The target is the bacterial mRNA interferase toxin RelE: MGVEYVVEWDPKALKELRKLDGAVRLQFLKKLEERQGRPRVPGDALHGMKDCYKIKLRGAGYRLVYRVEDERIVILVLAIGKRERSLVYEQAGKR

The starting design is a 64-residue minibinder: SPKLKRTELQAEFVYYAIEGDMKAFRALMEKEGMSVDDVRKLAEKFSPKNERLVLEGVERMEAQ

This is the structural model for those sequences.
Amino acid sequence: MGVEYVVEWDPKALKELRKLDGAVRLQFLKKLEERQGRPRVPGDALHGMKDCYKIKLRGAGYRLVYRVEDERIVILVLAIGKRERSLVYEQAGKR
Amino acid sequence: SPKLKRTELQAEFVYYAIEGDMKAFRALMEKEGMSVDDVRKLAEKFSPKNERLVLEGVERMEAQ
Repeated sequence: MGVEYVVEWDPKALKELRKLDGAVRLQFLKKLEERQGRPRVPGDALHGMKDCYKIKLRGAGYRLVYRVEDERIVILVLAIGKRERSLVYEQAGKR
Repeated sequence: SPKLKRTELQAEFVYYAIEGDMKAFRALMEKEGMSVDDVRKLAEKFSPKNERLVLEGVERMEAQ
């Protein structure tokens, strides 16, 4: 019987979320919900970013980056953007 | 699902609170049929940081 993590939003990630098409936004929210019970997904761990993971959408080219904060039982959404030139990962690293 | 809806509302209320867009904050409450007490109760399920932001938004909205 595991603990359920609560989603928390970085303010800049919220701006990025709102710019998404509604269908893309809903897909990310559904995938976040799926991860709230077990947010550490080894196959999606990010190199060089401790406790950070990605969600990617098939065919859309968007990535969502979050950090798992076990002490607060939180999934902190750090950045949402296209994968191009690793920009989303660089932005997540600064937040 | 109820959890998905909660996360959607969390994102919207927190966003409007950060932006200081109290007109949009109130419009969302009206759209969802939520009283101030409903918003406070919903916010209890957010992270403490996001809860505080939403509660401050309620206070700012009521002050208008």

The site on RelE combines a strand, V6 through W9, with helical surfaces carrying P11, L14, K15 and R18 in one stretch and L29, K30, E33 and Q36 in another. The binder's first helix lies across these surfaces, while its S47, K49 and N50 meet the target strand at E8 and W9. All structures and binding outcomes here come from computation, not experiment. Each variant is made from the running best and compared with it.

The first variant combines K3R and V14L in the first helix, and it is predicted to strengthen binding. K3 forms a salt bridge with target E4, whereas arginine, with its broad charged group, bridges to both target E4 and E33. At position 14, valine rests against target L14, and the longer leucine also reaches target W9. Binder E12 gains a salt bridge with target R18, although binder S1 and Q10 lose hydrogen bonds. Either mutation could supply the benefit, and both enter the running best.

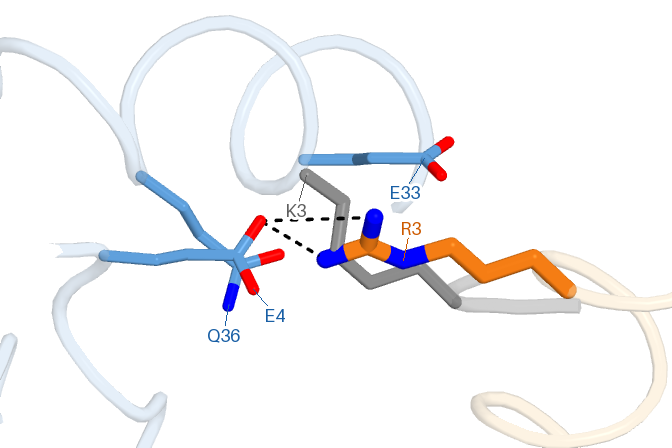
K3R is shown with the old side chain in gray, the new one in orange, and target E4, E33 and Q36 in blue. Each close-up shows one of several predicted models, with close polar atoms joined by dashes; the text counts only contacts that most of the models share.

Pairing R3K with I18H is strongly disfavored by the calculation. Lysine keeps the salt bridge to target E4 but gives up the one to target E33. Further along the first helix, histidine still meets target P11, though it offers that nonpolar ring a more polar partner than isoleucine does. Binder N50 also loses its hydrogen bond to the target backbone. The cost cannot be divided between the mutations, and neither is kept.

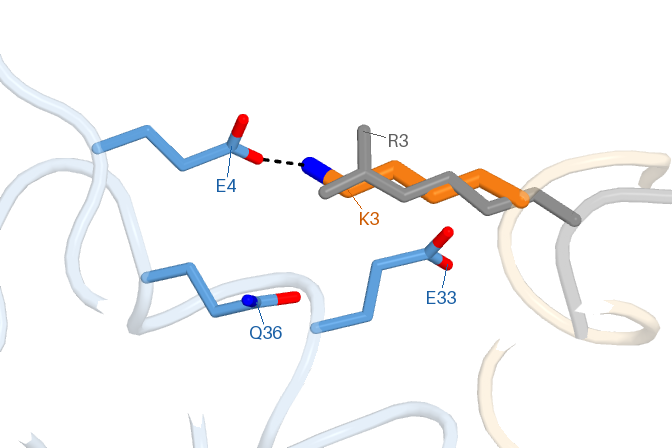
R3K is shown beside target E4, E33 and Q36.

F46L, in a binder loop facing the target strand, is expected to help. Phenylalanine only grazes target V6, V7 and W9, and leucine grazes target V6 alone. Elsewhere, binder R3 gains a hydrogen bond to target Q36 and binder L4 loses contact with target L26. The smaller side chain may let the loop settle more comfortably, but the local contacts offer no clear explanation. L46 is carried forward.

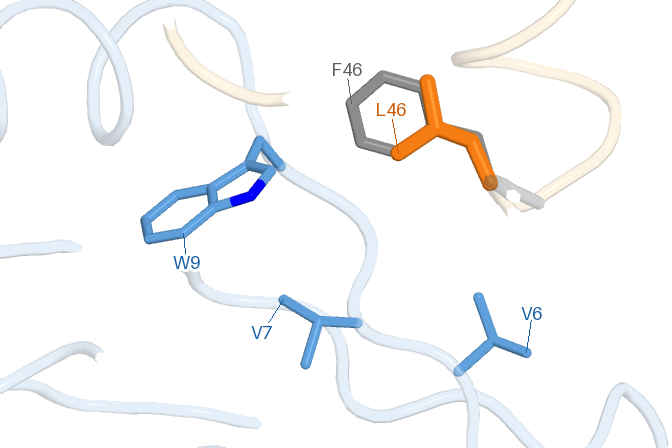
F46L is shown with target V6, V7 and W9.

The mutation Y15I is predicted to weaken binding greatly. From the first helix, tyrosine spreads across target L14, K15 and R18, while isoleucine no longer reaches K15. Target R18 also loses its salt bridge with binder E12 and its hydrogen bond with binder Y16, pairing with binder E19 instead. A broad ring probably suits this patch because it can cover the long hydrocarbon stems of lysine and arginine. Y15 stays.

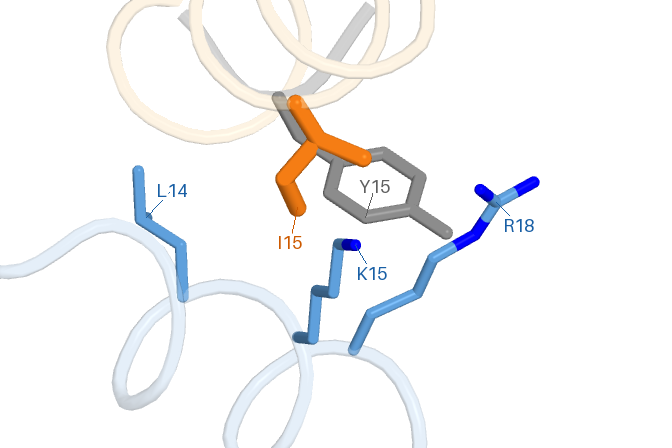
Y15I is shown with target L14, K15 and R18.

With K45H, in the third helix, predicted binding is essentially unchanged. Lysine and histidine each make only glancing contact with target V6, so the difference in their shape and charge probably has little to act on. The running best keeps K45.

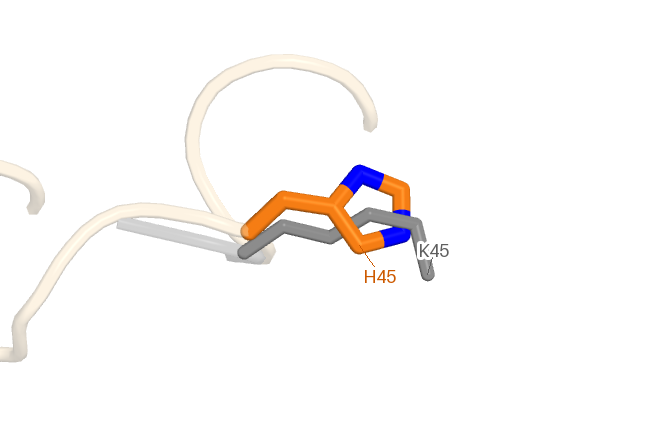
K45H is shown with no target residue close enough to be drawn.

N50Y, near the beginning of the fourth helix, is expected to hurt substantially. Asparagine fits against target E8 and forms a hydrogen bond with the backbone of target W9. With tyrosine, the calculation cannot place the binder reliably, so there are no new contacts to interpret. One plausible reading is that a large ring is hard to accommodate where a compact amide approaches the strand. N50 is retained.

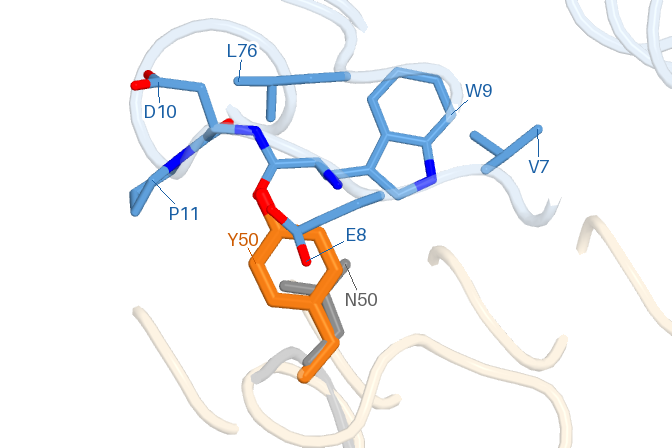
The N50Y variant is laid onto the earlier design's pose, with target V7, E8, W9, D10, P11 and L76.

The calculation is indifferent to K23G. This position lies in the second helix, and neither lysine nor glycine makes a lasting contact with RelE. Glycine generally destabilizes helices, but no such cost shows in this comparison. The mutation is not adopted.

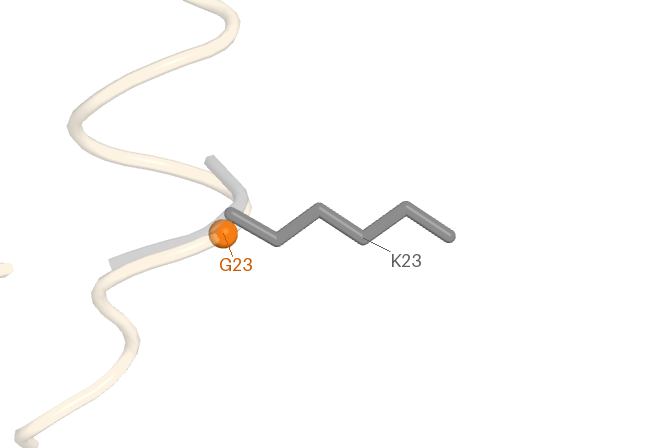
K23G is shown on the binder, with no target residue near enough to appear.

In the binder loop, S47N is predicted to weaken binding sharply. Serine sits against target E8 and makes a hydrogen bond to it. Asparagine can also form hydrogen bonds, yet this variant yields no dependable model of the complex. The position may need the short reach of serine, since a longer polar side chain presents its donor at a different distance and angle. S47 remains.

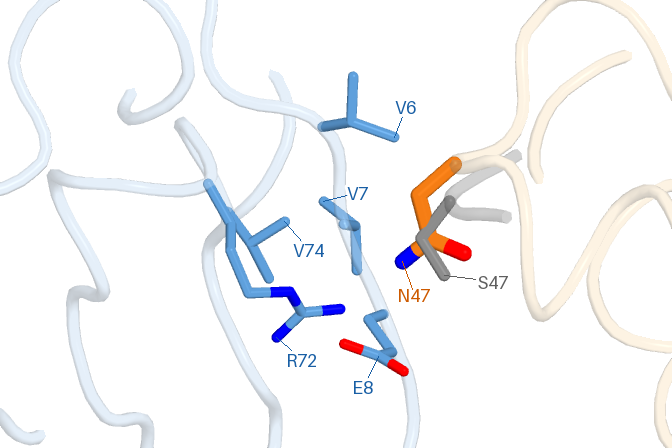
S47N is shown with target V6, V7, E8, R72 and V74.

A variant carrying L4Y and N50Y is heavily disfavored by the calculation. In the first helix, L4 touches target L29 and K30, and tyrosine extends this to target L26 and E33. Y50 lies against target E8 and W9 and even keeps the backbone hydrogen bond. However, binder L14 leaves target W9, I18 leaves target P11, and R3 loses its hydrogen bond to target Q36. The rings may make local contacts at the expense of the overall fit. Since N50Y fares badly alone, it could account for the result, and neither mutation is kept.

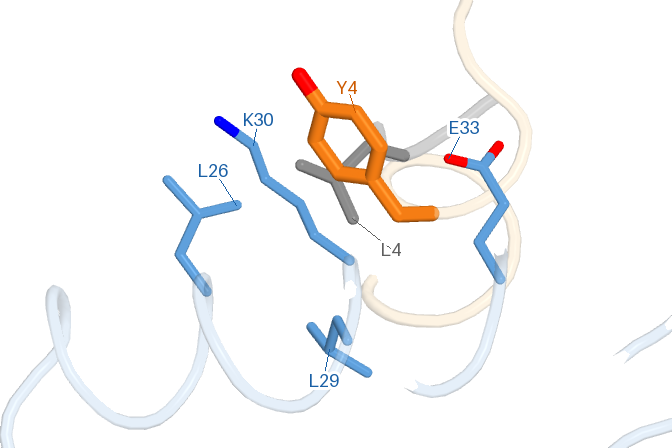
L4Y is shown with target L26, L29, K30 and E33.

N50F is expected to hurt by a wide margin. The binder is modelled in a different pose, with phenylalanine against target L29, K30 and E33, away from the strand residues that asparagine engages. These new contacts therefore belong to another arrangement of the complex and cannot be read as additions to the existing interface. The running best is unchanged.

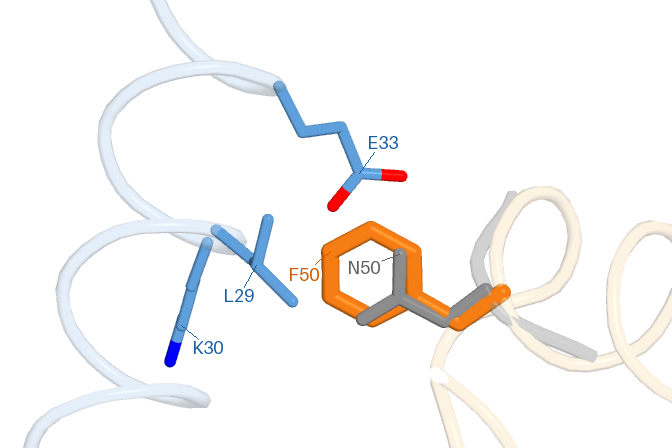
N50F is shown with the old binder laid onto the new pose, beside target L29, K30 and E33.

E12Q, in the first helix, leaves predicted binding about where it is. Glutamine resembles glutamate in size but has no charge, and the salt bridge with target R18 disappears. Meanwhile, binder E8 comes against target L29. That contact may compensate, or the bridge may be worth little, as is common for charged pairs exposed to water. E12 stays.

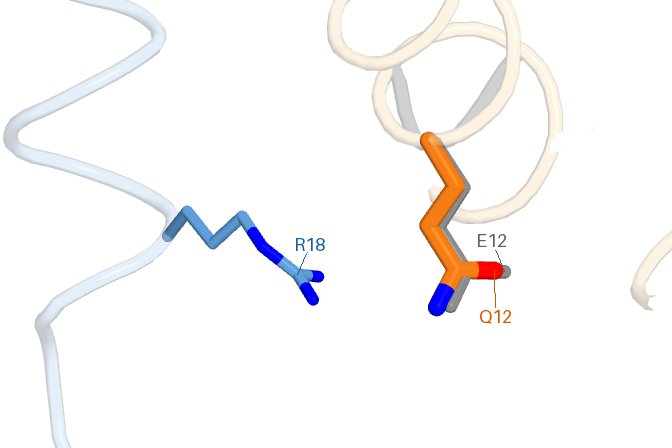
E12Q is shown with target R18.

For E51Y, no appreciable change is predicted. Although it directly follows N50 in the fourth helix, this position has no consistent contact with RelE as either glutamate or tyrosine. Binder L4 gains contact with target L26 and binder E8 with target L29, without a clear benefit. The variant is set aside.

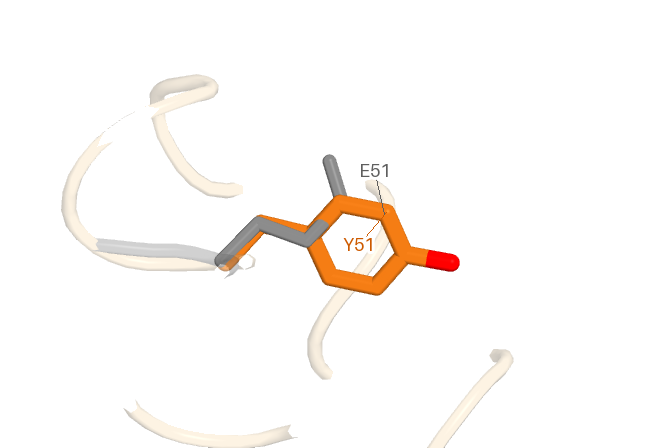
E51Y is shown with no target residue within drawing range.

N50A is predicted to weaken binding severely. Alanine keeps neither the contact with target E8 nor the hydrogen bond to the backbone of target W9. The first helix is affected too, as binder L14 parts from target W9 and binder I18 from target P11. Since a small side chain also fares badly, crowding alone cannot explain the results at position 50, and the amide itself probably helps hold the binder in place. The running best keeps its asparagine.

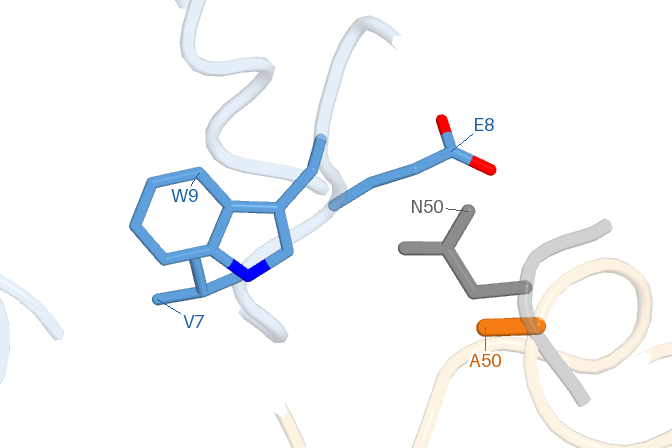
N50A is shown with target V7, E8 and W9.

T7L, in the first helix, is favored by the calculation. In the running best, threonine only brushes target L29, while leucine makes firm contact with target V7 and E33. The longer, nonpolar side chain probably fills space between the target's strand and helix. Binder S1 regains its hydrogen bond to target E33 and binder E8 settles against target L29, although R3 loses its hydrogen bond to target Q36. This variant becomes the running best.

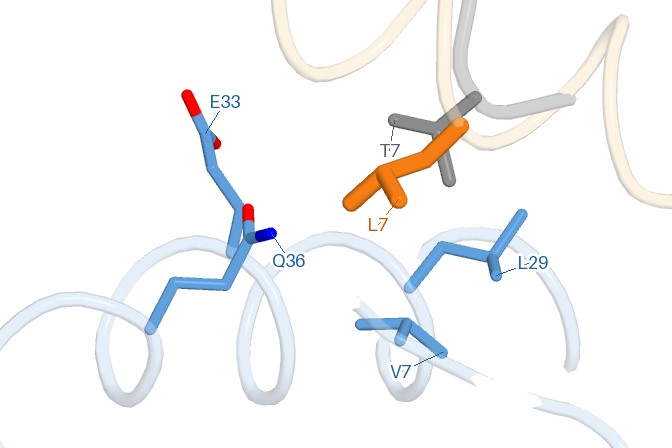
T7L is shown with target V7, L29, E33 and Q36.

Y16W, also in the first helix, makes little difference to predicted binding. Tyrosine lies against target R18 and forms a hydrogen bond with it, whereas tryptophan only skims that residue. The hydrogen bond therefore seems dispensable, perhaps because binder Y15 and E12 still engage the same arginine. Y16 is retained.

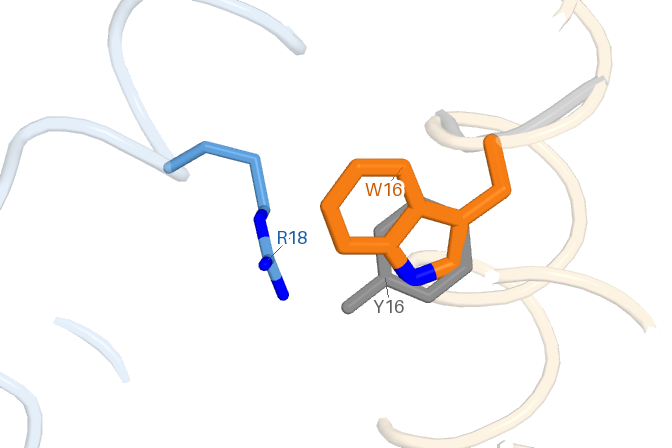
Y16W is shown with target R18.

Together, L4E and K45M are expected to hurt. Glutamate at position 4 still touches target K30 but loses the contact that leucine makes with target L29, and binder S1 loses its hydrogen bond to target E33. Methionine, like lysine, hardly reaches target V6. Placing a charge beside a nonpolar target residue is the likelier cause, though neither mutation is tested alone. Both are dropped.

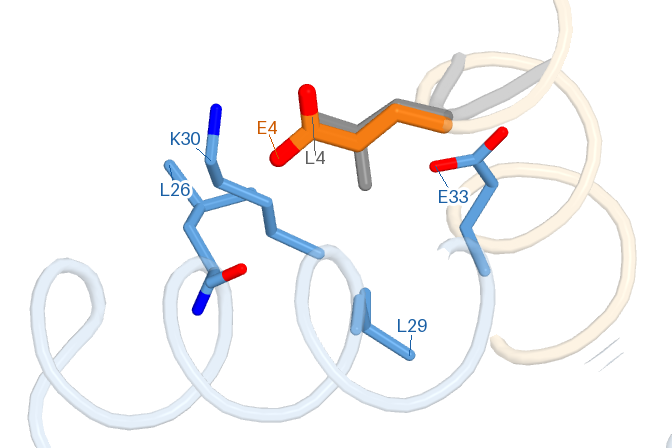
L4E is shown with target L26, L29, K30 and E33.

N50K is strongly disfavored by the calculation. Lysine forms a salt bridge with target E8, but the hydrogen bond to the backbone of target W9 is gone, and binder S47 and K49 no longer fit closely against E8. A complementary charge apparently cannot replace the short amide, and the longer side chain may disturb its neighbors. N50 stays.

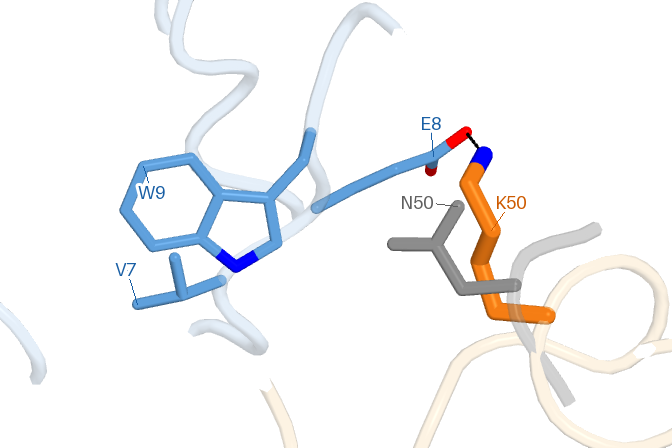
N50K is shown with target V7, E8 and W9.

Combining L4Y with A11T, both in the first helix, is predicted to weaken binding. Here tyrosine meets target L29 and K30, just as leucine does. Threonine presses against target W9, L14 and L17, which alanine only approaches, and binder S1 loses its hydrogen bond to target E33. The threonine may crowd this nonpolar patch or bury a hydroxyl group without a partner, but the tyrosine could also be responsible. Neither mutation is carried forward.

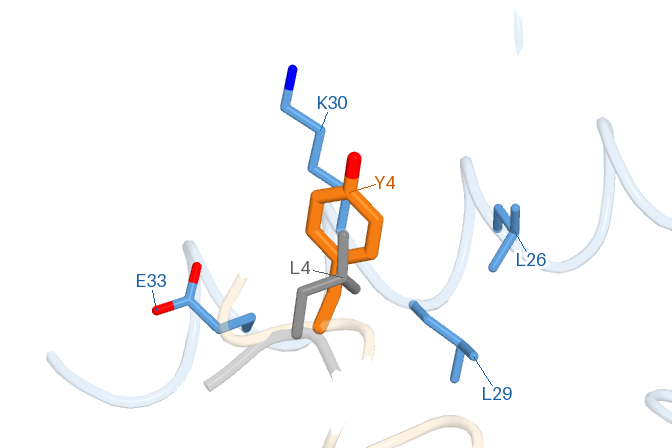
L4Y is shown with target L26, L29, K30 and E33.

N50F, now made in the running best that carries L7, is again expected to hurt greatly. This time phenylalanine stays at the strand, against target E8 and W9, but its ring cannot make the hydrogen bond that asparagine does. Binder L14 loses contact with target W9 and binder I18 with target P11, as they do with alanine at position 50. The pattern suggests that this position influences how the first helix sits. The mutation is rejected.

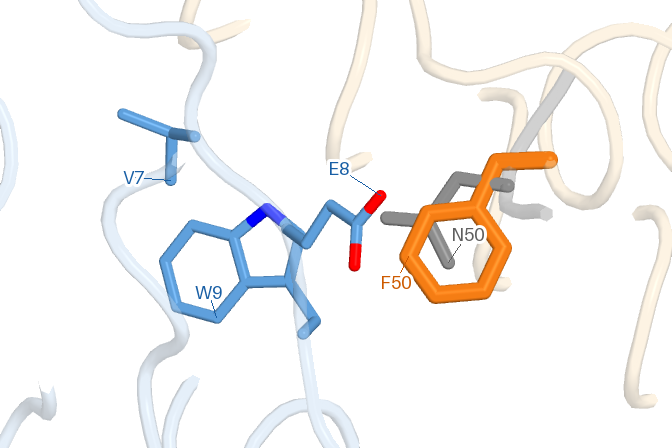
N50F is shown beside target V7, E8 and W9.

The best design overall carries K3R, T7L, V14L and F46L: SPRLKRLELQAEFLYYAIEGDMKAFRALMEKEGMSVDDVRKLAEKLSPKNERLVLEGVERMEAQ

It is predicted to bind far more strongly than the starting design, and its interface is modelled with confidence.

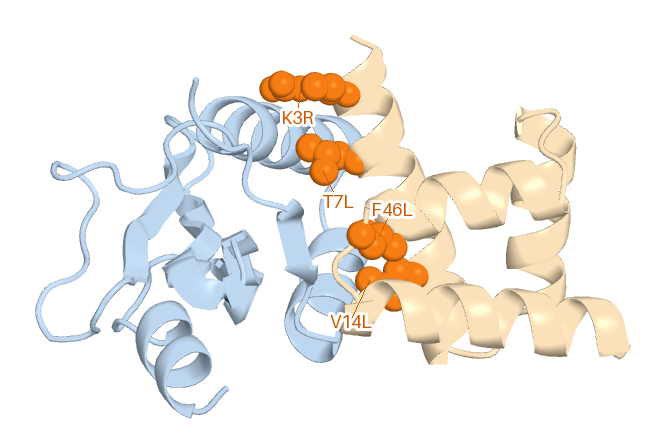
The final complex is shown with the target in pale blue, the binder in pale orange, and the side chains of K3R, T7L, V14L and F46L as orange spheres.

Against RelE, the predictions favor a helix with a largely nonpolar contact face, supported by a precise polar fit at the target strand. On the helix, they favor leucine at position 7 against target V7 and E33, and the broad ring of Y15 across target L14, K15 and R18. They also support R3 between target E4 and E33, a small A11, and aliphatic side chains at positions 4, 14 and 18, though that evidence comes from paired mutations. In the loop, leucine is preferred to phenylalanine at position 46.

At the strand, the predictions favor S47 bonding to target E8 and, most consistently, N50 bonding to the backbone of target W9. Aromatic, small and positively charged replacements for N50 are all strongly disfavored, as are asparagine at position 47 and isoleucine at position 15. Binder positions 12, 16, 23, 45 and 51 tolerate the single mutations tried, with no predicted gain. An added contact or salt bridge is not expected to pay when it disturbs the fit at the strand.